Mutating a minibinder against a MutS-like N-terminal domain

The starting design was a helical minibinder of 75 residues, modelled against the DNA mismatch repair protein MutS-like N-terminal domain-containing protein of Strongyloidea. Everything said here about binding, structures and outcomes alike, was computed rather than measured.

Target sequence: MESADESLLRALRTKAAGTVAIFDKGDYFACYGNDAVLLATEVFMSDVCLKTVTIKGELLQYLTMNNGQYQRTVRELLMFMRYRIELYALEREEWTLKAKVRAFFIWDAPSSRAPSV

Starting binder sequence: QQFATAFESLKSFFKYHKKRQKKKKKTKKQEDLFDALDNFFDNFEERQEQGESAEALEAAFRQFYDIFFEVYLDA

The binder sat on its first and third helices. On the first, F13 packed against target V74 and V101, Y16 and R20 bonded to target D24, and H17 hydrogen-bonded to target Y70. On the third, F61 and R62 lay against target W107, while Y65, F69, Y72 and L73 followed the target helix bearing Q71, V74 and M79. Each round mutated the incumbent, the best design so far; all mutated positions are the binder's.

1. A to Y at position 6 and E to D at position 70 left predicted binding about the same, and the starting design remained the incumbent. Neither original residue had held a steady contact. In a shifted pose, Y6 packed on target R102 and F104 and D70 formed a salt bridge with target R75, without net benefit.

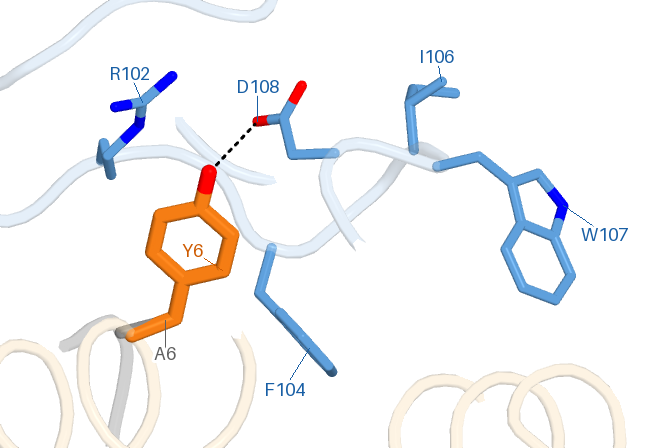
A to Y at position 6 near target R102 and F104, with the old side chain gray, the new one orange and target residues blue. These views use one predicted model apiece and draw its polar contacts as dashes; a bond that most other predictions lack is treated as absent in the text.

2. S to T at position 9, F to R at position 13 and Y to G at position 72 brought a predicted loss and were discarded. The variant could not be placed reliably on the target. Putting a charge against target V74 and V101 probably hurt, as may removing the ring that lay on target Q71.

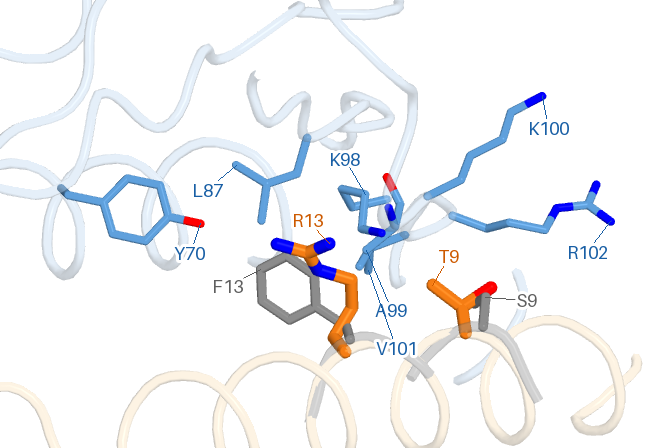
F to R at position 13 and S to T at position 9, overlaid on the earlier pose near target K100, V101 and R102.

3. E to L at position 55, E to W at position 58 and Y to F at position 72 made no appreciable predicted difference and were dropped. L55 only grazed target S111. W58 replaced a like-charge approach to target D108 with packing on F104, A109 and P110, and F72 reached beyond target Q71 to Y70 and V74. These favorable-looking contacts did not explain the flat result.

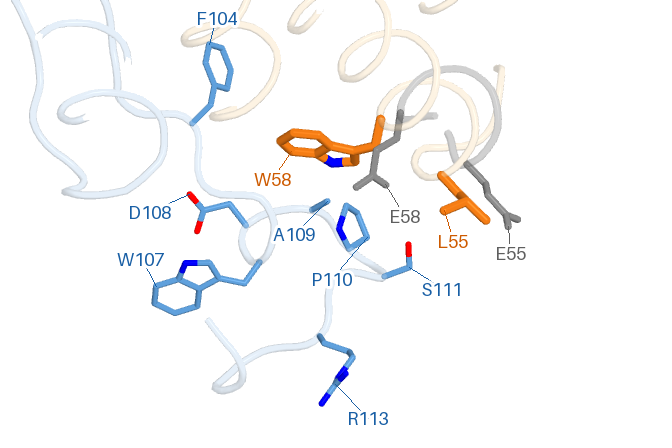
E to W at position 58 and E to L at position 55, beside target F104, D108, P110 and S111.

4. With R to I at position 62 and Y to E at position 65, the prediction held level and the incumbent stayed. The pose moved: I62 packed on target F105 instead of W107 and lost arginine's hydrogen bond to the target D108 backbone, while E65 left target M79 and merely brushed A103 to F105.

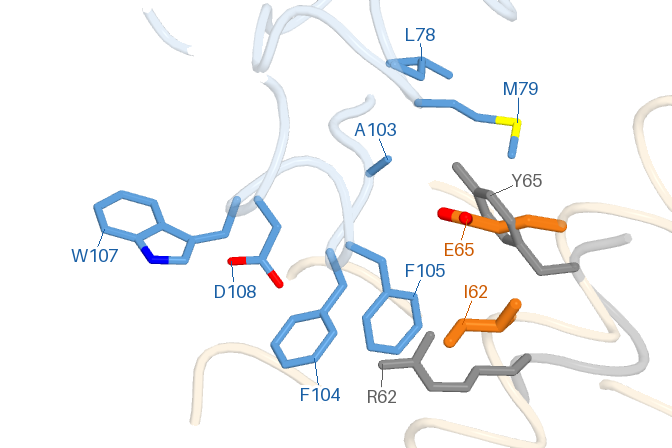
Y to E at position 65 and R to I at position 62, near target M79, F105 and W107.

5. Neither a predicted gain nor a loss followed E to Y at position 55 and Y to F at position 65, which were set aside. Although the pose shifted, F65 still packed on target M79, suggesting that this contact needed no hydroxyl. Y55 scarcely reached target S112.

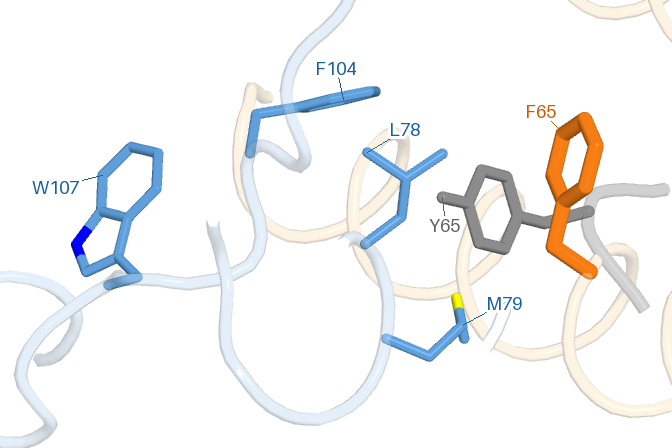
Y to F at position 65, beside target L78 and M79.

6. R to I at position 62 and F to L at position 69 were predicted to be neutral and were not kept. I62 had no lasting contact, but L69 retained target V74 and added Q71, and binder Y65 reached target L78. Arginine's contacts therefore appeared dispensable or replaceable.

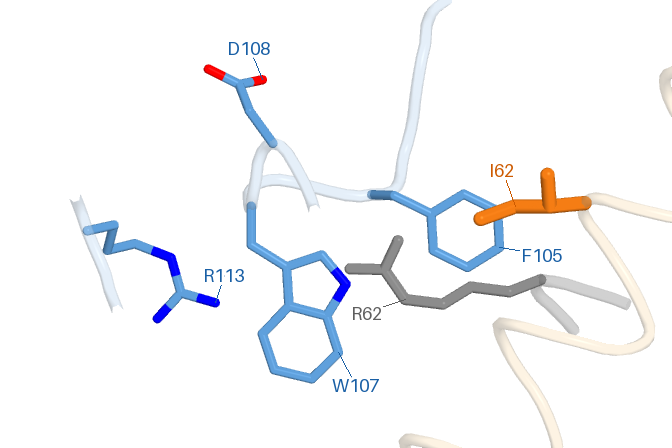
R to I at position 62, near target W107 and D108.

7. S to D at position 12, Y to K at position 65 and D to L at position 74 only matched the incumbent in the prediction, so it stood. In an altered pose, K65 traded packing on target M79 for a salt bridge with target D108. D12 made no stable contact, and L74 just brushed target Q71.

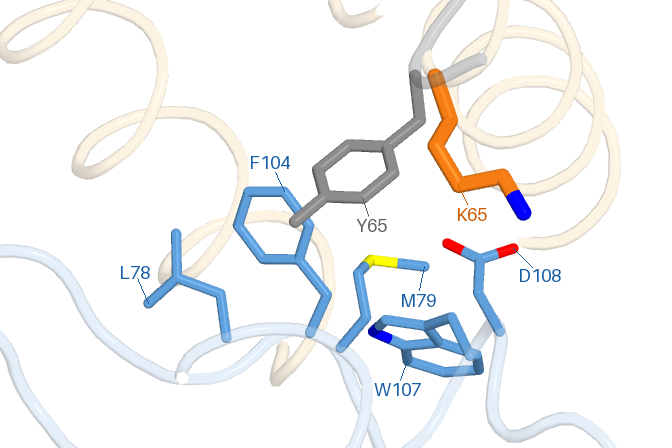
Y to K at position 65, with target M79 and D108.

8. Predicted binding hardly moved with F to L at position 13, F to Y at position 61 and Y to W at position 65, and none was retained. The smaller L13 kept target V101 but lost V74, which the larger W65 covered along with L78 and M79, perhaps in compensation. Y61 lay on target F104 rather than W107.

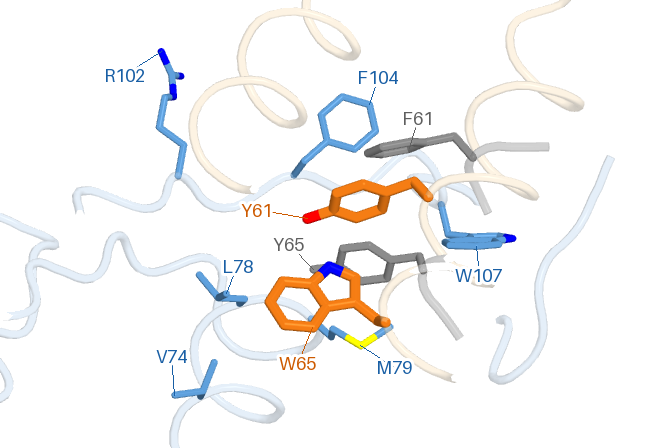
Y to W at position 65 and F to Y at position 61, among target L78, M79, F104 and W107.

9. S to E at position 9, F to L at position 34 and R to I at position 62 produced a predicted gain and a new incumbent. Serine had barely met the target strand from K100 to R102, whereas the longer, acidic E9 formed salt bridges with both those basic residues. Since L34 and I62 made no steady contact, charge pairing was the likeliest explanation, though it was not tested alone.

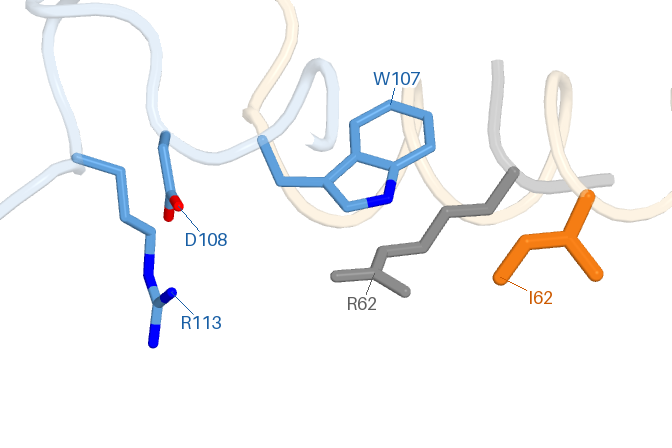
R to I at position 62, with target W107, D108 and R113.

10. Y to I at position 65, F to D at position 69 and A to L at position 75 were rejected after a predicted loss. The pose shifted, with I65 adding target F104 to M79 and L75 making a backbone hydrogen bond to target Q71. D69 left target Q71 and paired with R75, but binder D66 lost its own bridge to that arginine, and binder H17 lost target F29. Exchanging one bridge for another may not have repaid the missing hydrophobic ring.

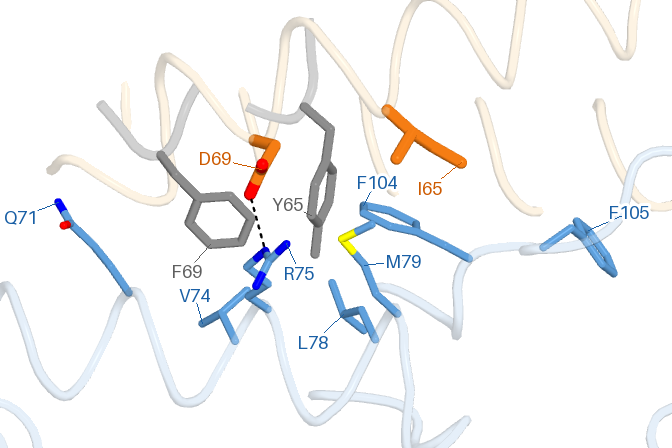
Y to I at position 65 and F to D at position 69, near target R75, M79 and F104.

11. A predicted gain came from A to Y at position 6 and A to L at position 75, both carried forward. Alanine 6 had by now packed on target R102; tyrosine also reached F104, while L75 only skimmed target Q71. In the shifted pose, binder E9 hydrogen-bonded to the target R102 backbone and binder I62 met target F104, although the bridge from binder D66 to target R75 broke. Y6 had brought no gain in round 1, so any benefit probably depended on context.

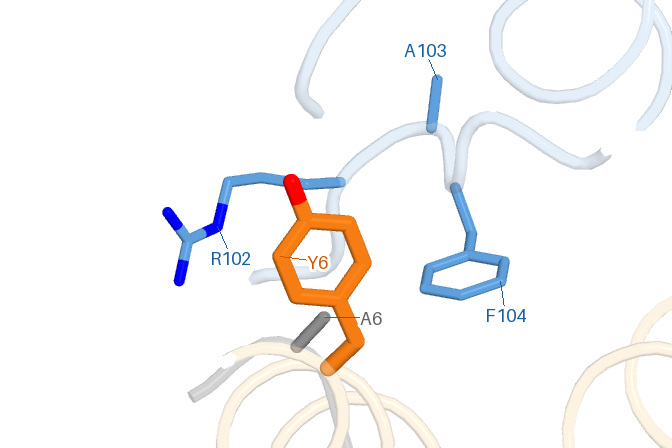
A to Y at position 6, beside target R102, A103 and F104.

12. D to K at position 66, F to L at position 69 and Y to F at position 72 yielded a predicted gain and entered the incumbent. K66 packed on target I106, where aspartate had only brushed M79. L69 kept target L78 and M79 but released R75, and F72 added target Y70 to Q71 and V74. Better nonpolar packing may have been responsible, although L69 and F72 had each appeared in neutral rounds.

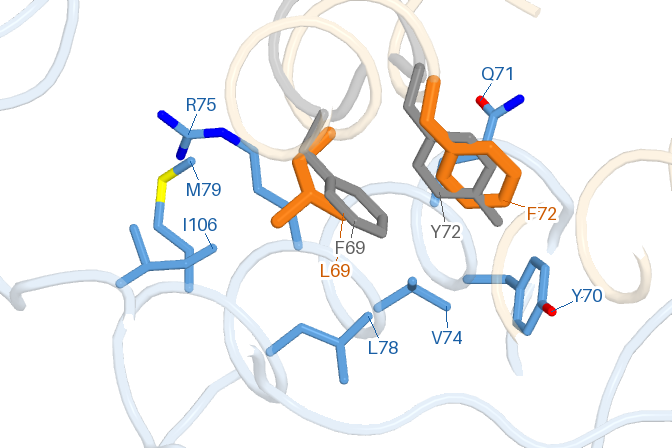
F to L at position 69 and Y to F at position 72, along target Y70, V74, L78 and M79.

13. E to L at position 9, F to V at position 61 and Y to Q at position 65 caused a large predicted loss, leaving the incumbent in place. L9 kept target K100 but could not form the salt bridge to R102. V61 still touched target F104, while Q65 gave up target I106 and moved its hydrogen bond from the R102 backbone to that of F104. Losing a charge pair and two aromatic rings together plausibly loosened this region.

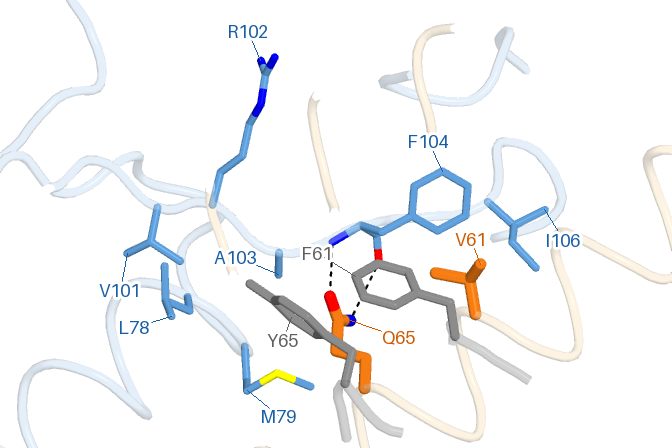
Y to Q at position 65 and F to V at position 61, near target R102, F104 and I106.

14. H to W at position 17 and Y to D at position 65 also gave a large predicted loss and were abandoned. No dependable pose emerged. Tryptophan may have been too bulky where histidine bonded to target Y70, and aspartate ill-suited to target F104 and I106. Position 65 had tolerated charge in rounds 4 and 7, but in different poses.

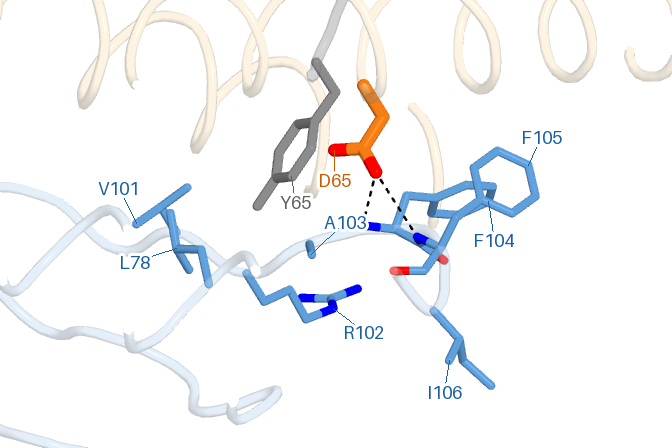
Y to D at position 65, with target R102, F104 and I106.

15. Y to E at position 6 and E to D at position 70 were adopted with a predicted gain. E6 kept target R102 and F104, while target A103 passed to binder Y65. D70 preserved glutamate's salt bridge with target R75. Extra negative charge near target R102 may have helped, but E6 formed no salt bridge, and the contacts left the gain largely unexplained.

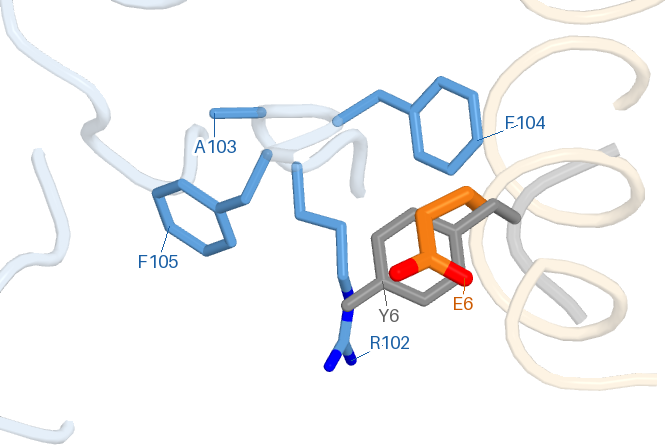
Y to E at position 6, beside target R102 and F104.

16. E to Y at position 6 and H to Q at position 17 led to a predicted loss, and the incumbent was kept. Y6 regained target A103, but binder E9 lost target V101. Q17 hardly reached target Y70, forfeiting histidine's packing and hydrogen bond. Either mutation could have been responsible.

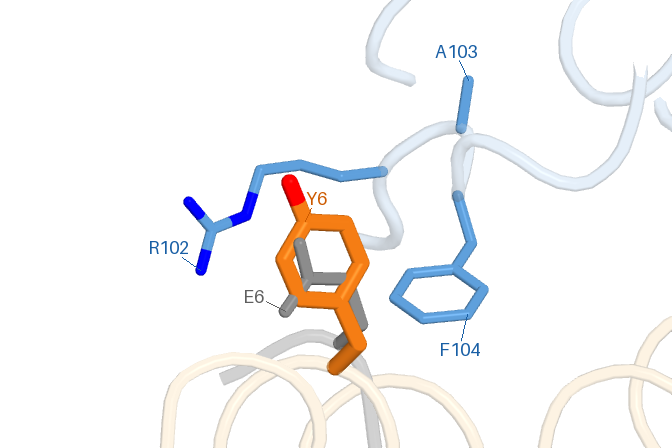
E to Y at position 6, with target R102, A103 and F104.

The best design was that of round 15, a large predicted gain over the start with a confidently modelled interface. It carried E6, E9, L34, I62, K66, L69, D70, F72 and L75.

Final binder sequence: QQFATEFEELKSFFKYHKKRQKKKKKTKKQEDLLDALDNFFDNFEERQEQGESAEALEAAFIQFYKIFLDVFLDL

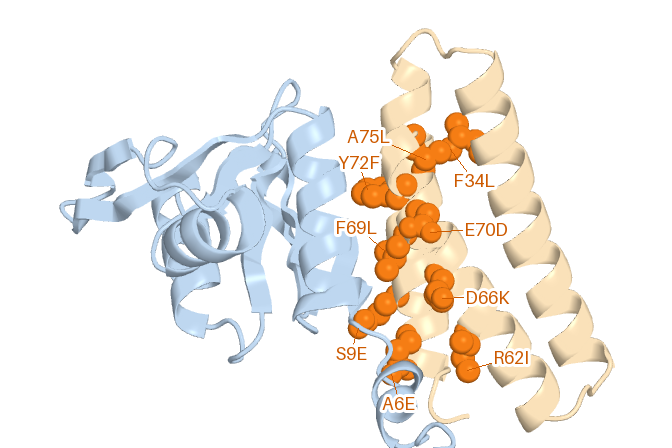
The final complex, with the target pale blue, the binder pale orange and side chains differing from the start as orange spheres.

On the binder's first helix, the predictions favored glutamate at position 9, and more tentatively at 6, beside target R102, a hydrophobic residue at 13 against target V101, and histidine at 17 against target Y70. Binder Y16 and R20 held target D24 from start to finish but were never varied.

On the third helix, they favored aromatics at 61 and 65 with isoleucine at 62 around target F104, leucine at 69 on target L78 and M79, phenylalanine at 72 against target Y70, Q71 and V74, and an acid at 70 facing target R75. They disfavored variants with charge at 13 or 69, leucine at 9, a replacement for H17, glycine at 72 or, once E9 was present, a nonaromatic residue at 65. Because mutations always came in groups, each single-position preference remained an inference.